# Nanobody design against a Nitrospira HPt domain-containing protein

Target, an HPt domain-containing protein from Nitrospira: MMHHHAEPGSDKIPVRIDSSLEAIIPGFLANRQRDLTTIESCLKQGDLNTIRMLGHRMKGDGGGYGFDQISVIGDQLERAAMAHNLSALQDHLKGLKDFLARVEIVYIH

Starting nanobody, numbered sequentially along the chain: QVQLVESGGGSVQAGGSLRLSCAASGVTSNIKHMGWFRQAPGKQREFVAAIRVSTGATYYADSVKGRFTITRDNAKNTMYLQMDSLKPEDTAVYYCNAVVGLDDGYEDHYWGQGTQVTVSS

The two are predicted to dock like this:
């Protein structure tokens, strides 16, 4: 799965989602914003087990709704937490923050 | 917590029908949506159908409209997918999904283990 970056002059990362999911996706993304805050706190406290659990959930839920990049980041967070790799955790957290700030949902039929 | 268990998968020839069931158990009072997704080998999981619990409104992917029908039995907390006029491209693992609202504004998302549907031409 290729990692998608917005080009210069564009701040958006488009994600195509079936329009029937319009009632669900905003809540799903709001949860990812809360996950971002929780993971930041867990890094400061050294609570890597919570990060692992959130990464695992994010991986599964991202794949379930077709957010490949969220699924990849979840897998990366889970693996880095299991390895106690704080530098990797910080890098992946930055990737999550960037994705959530730039994602634009394109609802399709 | 909510547990989802799918059943009813199997093999059928093109043009045939299958009925999938998804039984929800546990703390089910705040389920907001239930739905079906599917994933063929090597492909992304895709939306199939959903029902909004509060209104009973149903939603379908264009590829299944007119062939699939989602229903829900509120008394049994069971959702069904009637699949008619099946095509080989409907071959996939079908997953039940539920979205549960929480008091703090969070939503929990649950997935079943999946049930295989195979449609032979």
């Amino acid at each position: 799965m290729m990692h998608h970056h917005a080009e210069p002059g564009s701040d958006k990362i488009p994600v195509r989602i079936d329009s029937s999911l319009e009632a669900i996706i905003p809540g799903f993304l709001a949860n990812r914003q809360r996950d971002l805050t929780t993971i930041e706190s867990c890094l400061k406290q050294g609570d890597l087990n919570t990060i692992r659990m959130l990464g695992h959930r994010m991986k599964g839920d991202g794949g379930g709704y077709g957010f490949d990049q969220i699924s990849v980041i979840g897998d990366q967070l889970e693996r880095a937490a299991m390895a106690h790799n704080l530098s990797a955790l910080q890098d992946h957290l930055k990737g999550l923050k960037d994705f959530l700030a730039r994602v634009e949902i394109v609802y399709i039929h | 917590q909510v547990q989802l268990v799918e059943s009813g998968g199997g093999s059928v020839q093109a043009g045939g029908s299958l009925r999938l069931s998804c039984a929800a158990s546990g703390v089910t009072s705040n389920i907001k949506h239930m739905g079906w997704f599917r994933q063929a080998p090597g492909k992304q999981r895709e939306f199939v159908a959903a029902i909004r619990v509060s209104t009973g409104a149903t939603y379908y992917a264009d590829s299944v409209k007119g062939r699939f029908t989602i229903t829900r039995d509120n008394a049994k907390n069971t959702m069904y997918l009637q699949m008619d006029s099946l095509k080989p491209e409907d071959t996939a693992v079908y997953y039940c999904n539920a979205v549960v609202g929480l008091d703090d504004g969070y939503e929990d998302h649950y997935w079943g283990q999946g049930t295989q549907v195979t449609v032979s031409s």

All structures and changes in binding described here are computed predictions, not laboratory measurements.

## The CDR loops and the target's helices

The first variant carries Glu107Gln and His109Asp in the binder's CDR3, and it is expected to be a weaker binder than the starting design, our initial baseline. Glu107 hydrogen-bonds to target Asn31 through its backbone, which glutamine could also do. Binder His109 lies against target Phe28 and Tyr65 and hydrogen-bonds to the latter. A short, charged aspartate is plausibly a poor partner for those rings, but the variant cannot be placed reliably on the target, and neither replacement can be singled out.

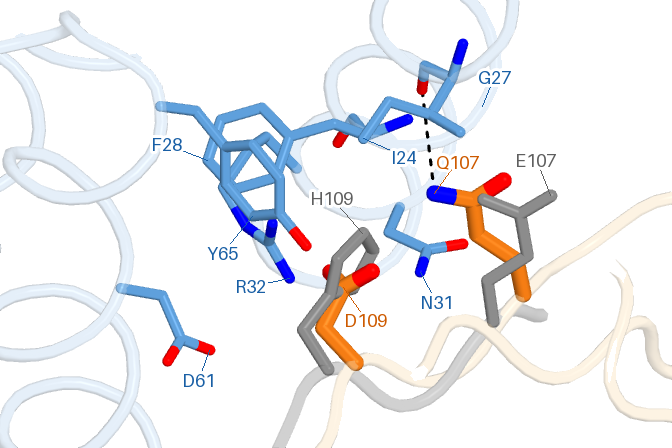
His109Asp and Glu107Gln near target Phe28, Asn31 and Tyr65, with old side chains in gray, new ones in orange and target residues in blue. Throughout, dashed lines are the polar contacts of just the one model drawn; some don't hold up in repeat predictions, and the text doesn't count them.

Tyr59Arg with Asn97Asp gives a large predicted loss. In the baseline, Tyr59 of CDR2 rests on target Ser20, and Asn97 of CDR3 hydrogen-bonds to target Tyr65. Both replacements put a charge where a neutral residue makes contact, and burying a charge without a partner is costly. That remains an inference, since the new contacts are uncertain.

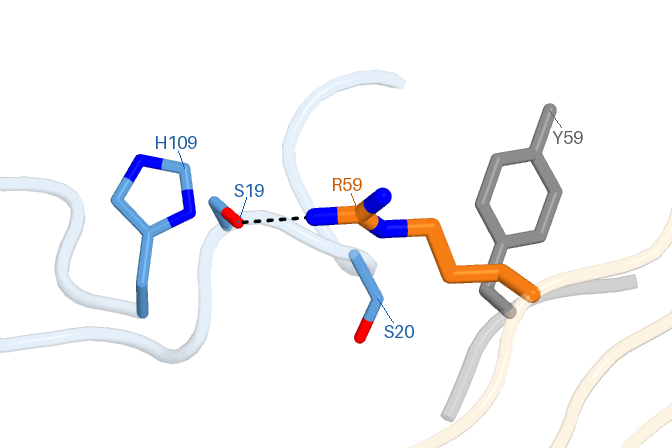
Tyr59Arg with target Ser19, Ser20 and His109.

Asn97Glu together with Tyr106Leu is also predicted to be severely damaging. Glutamate adds length and charge at the hydrogen bond to target Tyr65, while leucine removes the ring that CDR3 sets against target Asn31 and Arg34. No dependable binding arrangement emerges, and either change could be responsible.

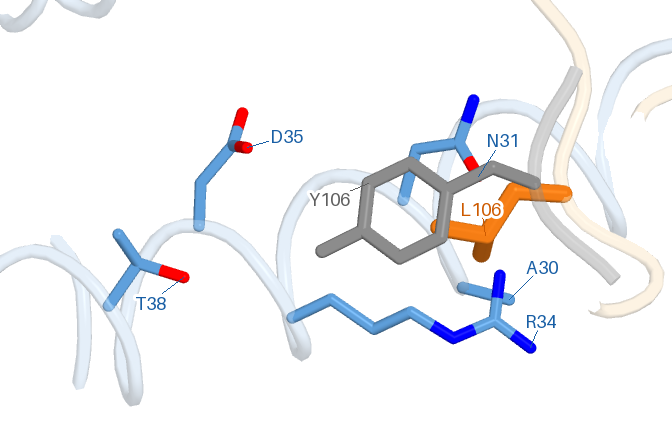
Tyr106Leu, overlaid on the baseline's pose, near target Asn31, Arg34 and Asp35.

The next variant combines His33Ala and Asp104Leu, which are expected to hurt badly. His33 of CDR1 contacts target Ile24, a hydrophobic side chain that alanine may be too small to cover. Asp104 only grazes target Arg34, but leucine gives up a negative charge near that positive residue. The complex is too uncertain to tell which matters more.

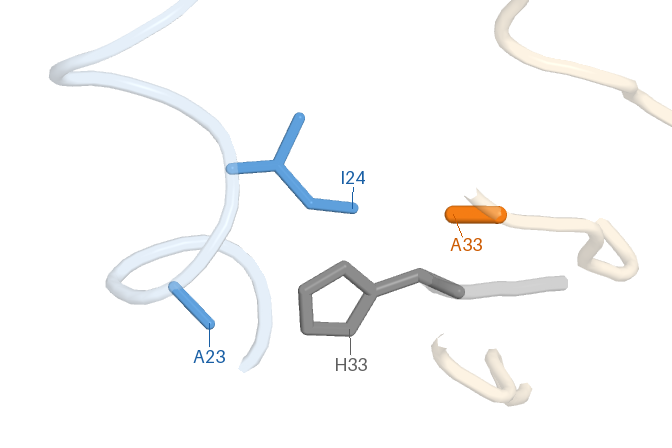
His33Ala beside target Ala23 and Ile24.

## Around binder positions 106 and 109

Tyr59Phe and Tyr106Met together bring a predicted loss. Phenylalanine keeps the ring that meets target Ser20 and drops only the hydroxyl. Methionine trades the rigid ring against target Asn31 and Arg34 for a flexible chain. The second is the bigger chemical change, though without a trustworthy model of the complex we cannot assign the loss to it.

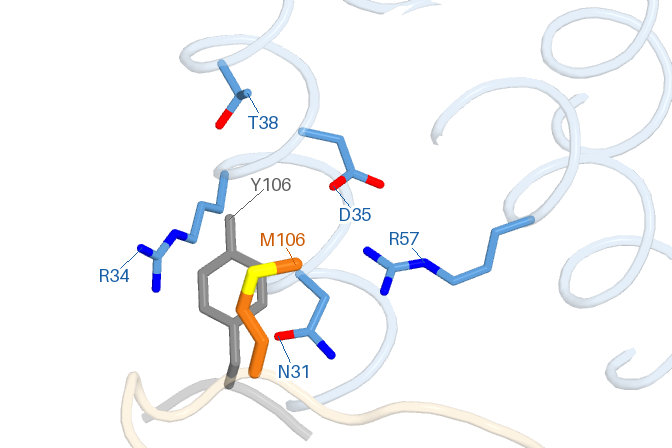
Tyr106Met near target Asn31, Arg34 and Asp35.

With Gly105Asn and Tyr106Ile, the nanobody is again expected to be a weaker binder. Gly105 makes a backbone hydrogen bond to target Arg34, and because glycine allows unusual backbone angles, replacing it may reshape the loop. Next door, branched isoleucine lacks tyrosine's flat face. Where either new residue would sit is unresolved.

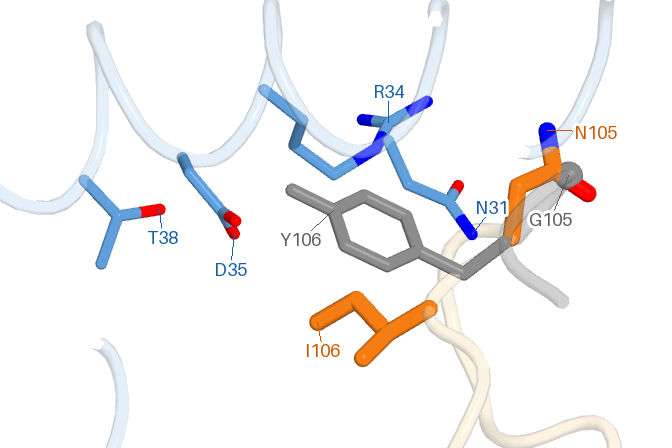
Tyr106Ile and Gly105Asn near target Asn31, Arg34 and Asp35.

His109Ile, made alone, is predicted to be damaging. Isoleucine can offer target Phe28 and Tyr65 a hydrophobic surface, but it has neither histidine's ring nor its ability to hydrogen-bond. The binder no longer settles into a clear position, suggesting that hydrophobicity alone is not enough here.

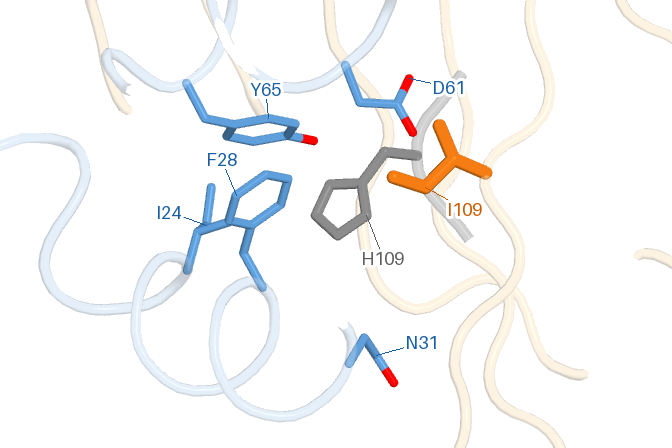
His109Ile among target Phe28, Asp61 and Tyr65.

Tyr106Trp, another single replacement, is expected to hurt. Tryptophan keeps an aromatic surface for target Asn31 and Arg34, but it is wider and holds its polar group in a different place. Its contacts cannot be modelled reliably, so a mismatch in shape is only a plausible explanation.

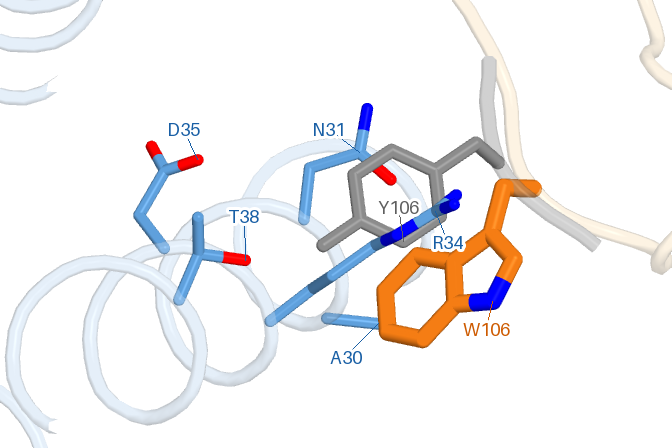
Tyr106Trp near target Asn31, Arg34 and Asp35.

For Tyr106Ser, the predicted loss is large. Serine keeps a hydroxyl but has little of tyrosine's reach or surface for meeting target Asn31 and Arg34, and the binder's placement is again uncertain. Taken with the tryptophan result, this suggests that the site prefers tyrosine's particular size and shape.

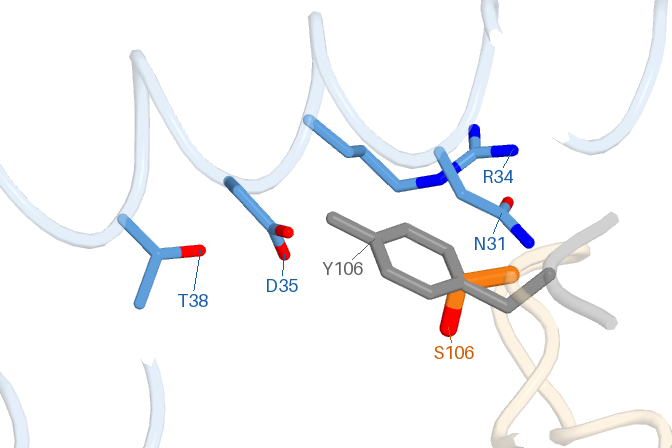
Tyr106Ser near target Asn31, Arg34 and Asp35.

## The surfaces at target Ile24 and Tyr65

His33Phe with Val99Ile produces a predicted gain. Both original residues contact target Ile24. Phe33 keeps that contact and also reaches target Ala23, while Ile99 stays against Ile24 with a slightly larger side chain. Elsewhere, binder Asp104 gains a backbone hydrogen bond to target Arg34, and binder His109 now touches target Asp61. Fuller nonpolar coverage of Ala23 and Ile24 is a reasonable explanation, though the credit belongs to the pair. This variant becomes the baseline.

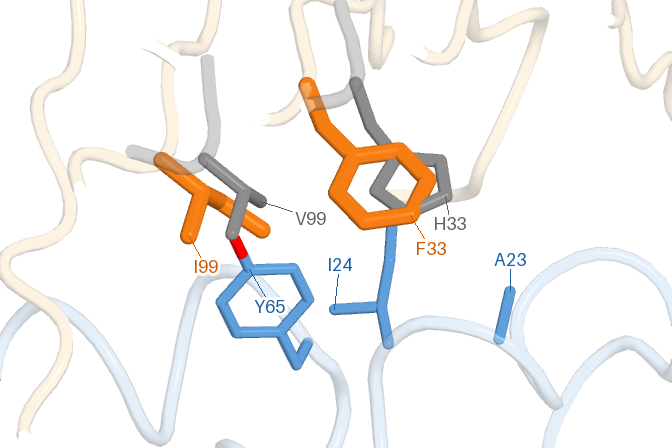
His33Phe and Val99Ile with target Ala23, Ile24 and Tyr65.

On this baseline, Asp104Gly plus His109Asp is expected to be a much weaker binder. Glycine could in principle keep the backbone bond to target Arg34, but it removes a complementary charge and loosens the loop. Aspartate at 109 loses the ring against target Phe28 and Tyr65 and may be repelled by target Asp61. The variant has no well-defined fit in which to check either idea.

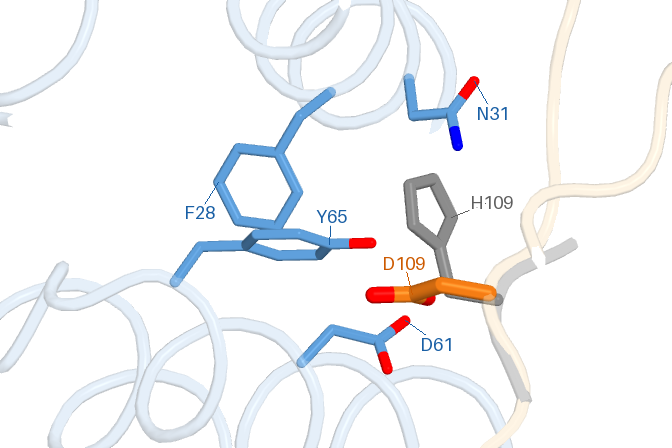
His109Asp, overlaid on the baseline's pose, near target Phe28, Asp61 and Tyr65.

Leu102Gly combined with His109Tyr is predicted to be advantageous. Position 102 has no consistent contact with the target before or after. Tyr109 meets the same target residues as histidine did, Phe28, Asp61 and Tyr65, but without the hydrogen bond to Tyr65, so that bond appears dispensable. Binder Ile99 also gains contact with Tyr65. A larger ring may suit this aromatic patch, although glycine could contribute by altering the loop. Both replacements enter the baseline.

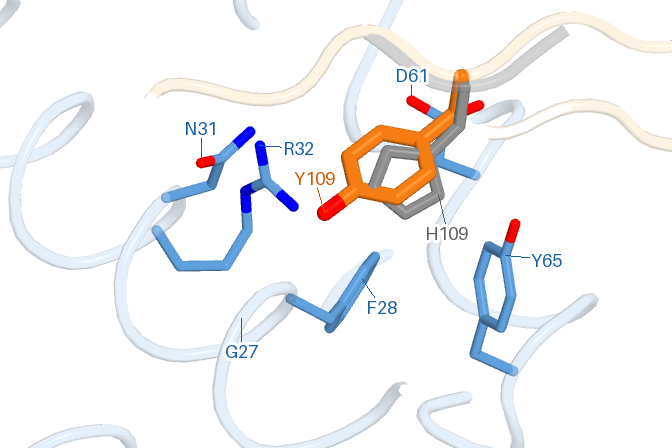
His109Tyr among target Phe28, Asp61 and Tyr65.

## Along the CDR3 loop

Tyr106Phe alone causes a large predicted loss. In the current baseline, Tyr106 lies against target Asn31 and Arg34 and also hydrogen-bonds to target Asp35. Phenylalanine lacks only the hydroxyl, yet the binder can no longer be positioned with confidence. The likely reading is that this polar site needs a ring that delivers a hydroxyl to Asp35, something serine is too short to do and tryptophan does not mimic.

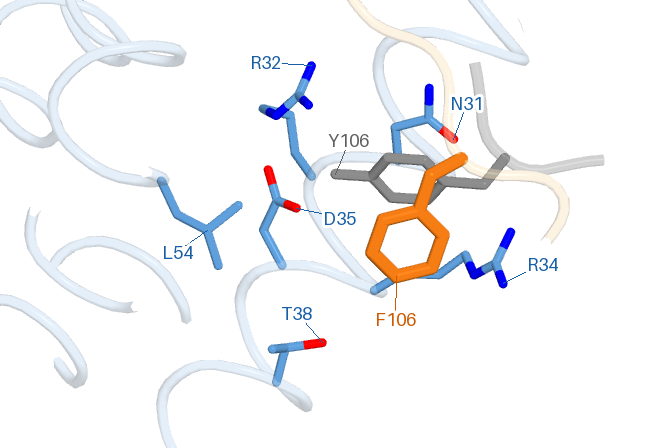
Tyr106Phe near target Asn31, Arg34 and Asp35.

Asn97Gln and Gly105Ile, made together, are expected to hurt. Gln97 keeps the hydrogen bond to target Tyr65. Gly105 by now only brushes target Asn31 and Arg34, and Ile105 brushes Asn31 alone. The larger differences lie elsewhere: binder Asp108 loses its salt bridge to target Arg57, Ile99 leaves target Tyr65, and Phe47 leaves target Asp18. Binder Asp62 also comes close to Asp18, a like charge. The replacements seem to shift the fit across the interface, even though the local hydrogen bond survives.

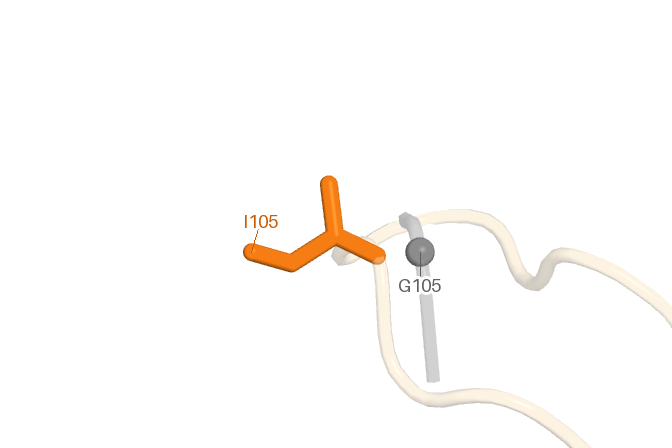
Gly105Ile, with no target residue close enough to be drawn.

A variant with Gly105Ser and Tyr109Leu is predicted to be highly damaging. Ser105 skims target Asn31 and Arg34 as glycine did, and Leu109 still touches target Phe28, Asp61 and Tyr65. These unchanged partners do not explain the result. Leucine may fit the aromatic patch less well than a ring, or serine may restrict the loop.

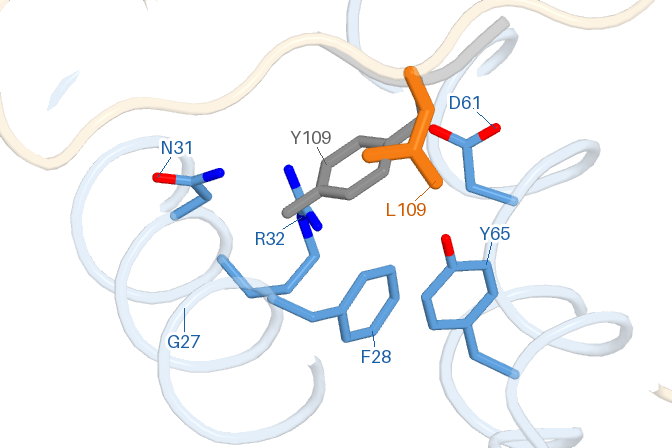
Tyr109Leu among target Phe28, Asp61 and Tyr65.

Gly101Val by itself is expected to help. Neither residue makes a lasting contact with the target, so the effect is probably indirect. Binder Glu107 gains a contact with target Gly27, while binder Phe47 loses its contact with target Asp18. Valine restricts the backbone more than glycine and may steady CDR3 in a useful shape, though the contacts do not establish this. Val101 joins the baseline.

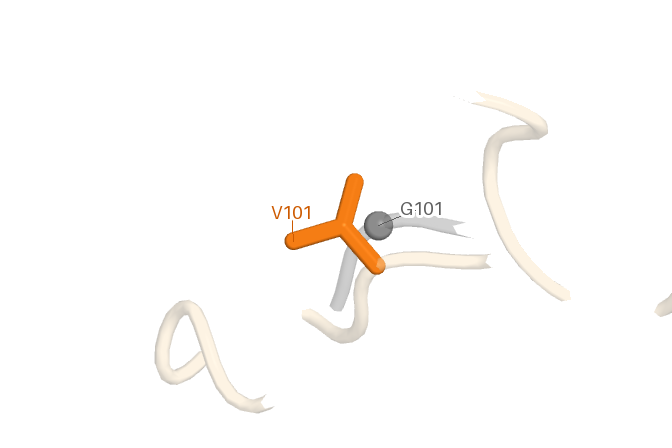
Gly101Val, with no target residue near enough to be shown.

Glu107Arg with Tyr109His yields a large predicted loss. Glu107 sits against target Gly27 and keeps its backbone bond to target Asn31, and arginine brings more bulk and the opposite charge to a helix that already carries Arg32 and Arg34. Histidine returns a smaller ring to target Phe28, Asp61 and Tyr65. Earlier baselines accommodated it, which casts suspicion on arginine, but the changes are not separated and the new contacts are unclear.

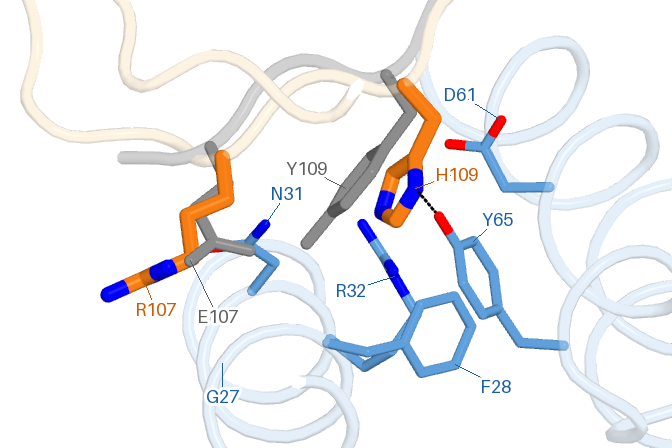
Tyr109His and Glu107Arg near target Gly27, Phe28, Asn31 and Tyr65.

Pairing Tyr106Phe with Tyr109Leu is expected to give a far weaker binder. The first removes the hydroxyl that bonds to target Asp35, and the second removes the ring against target Phe28, Asp61 and Tyr65. No reliable complex is predicted. This agrees with the earlier result for Tyr106Phe alone, so it says little about leucine's share.

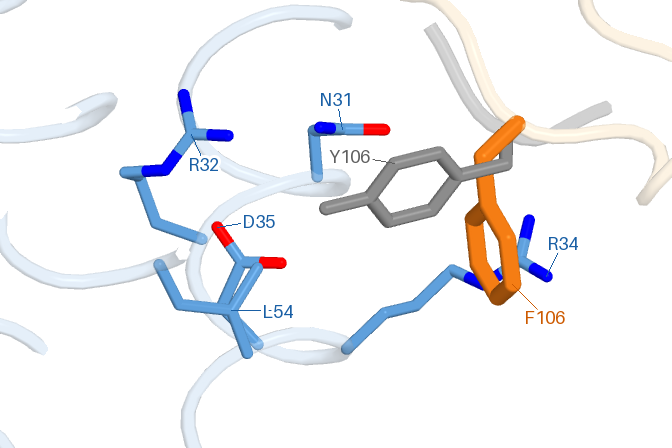
Tyr106Phe, overlaid on the baseline's pose, near target Asn31, Arg34 and Asp35.

## The interface as a whole

The best design carries His33Phe, Val99Ile, Gly101Val, Leu102Gly and His109Tyr. It is expected to be a much stronger binder than the starting nanobody, and its interface is modelled with confidence.

Its sequence is: QVQLVESGGGSVQAGGSLRLSCAASGVTSNIKFMGWFRQAPGKQREFVAAIRVSTGATYYADSVKGRFTITRDNAKNTMYLQMDSLKPEDTAVYYCNAIVVGDDGYEDYYWGQGTQVTVSS

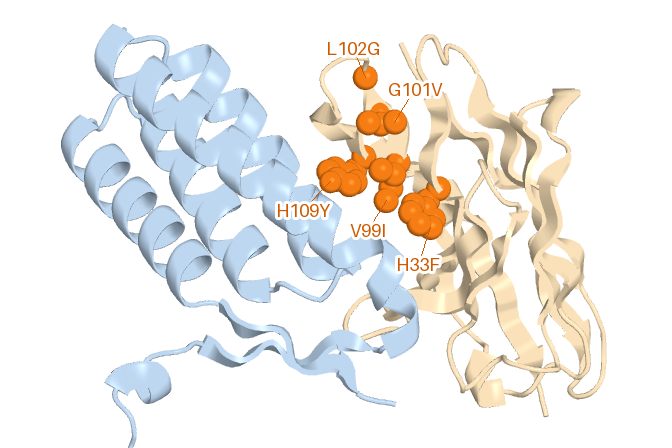
The final complex, with the target in pale blue, the binder in pale orange and side chains that differ from the start as orange spheres.

The predictions favor nonpolar cover for target Ala23 and Ile24, supplied by binder Phe33 and Ile99, and an aromatic ring at binder position 109 against target Phe28, Asp61 and Tyr65. Target Tyr65 is a hub that also meets binder Phe37, Ile99 and Trp111 and hydrogen-bonds to Asn97. On the polar stretch of target Asn31, Arg34 and Asp35, they favor tyrosine at binder position 106, apparently for both its ring and its hydroxyl.

Around these sites, the modelled interface pairs binder Asp104 and Asp108 with target Arg34 and Arg57 in salt bridges, and the backbone of Glu107 bonds to target Asn31. The framework takes part too: Gln44 and Trp111 hydrogen-bond to target Asp68 and Asp61, and Phe47 covers target Ser20 and Leu21. Loop residues without steady contacts can also matter, as the predicted gain from Val101 shows.

The predictions argue most clearly against replacing Tyr106 or putting an aliphatic or acidic side chain at 109. With less certainty, because these changes came only in pairs, they also favor keeping Asn97, Tyr59, Gly105 and the acidic residues at 104 and 107, and avoiding a small side chain at 33.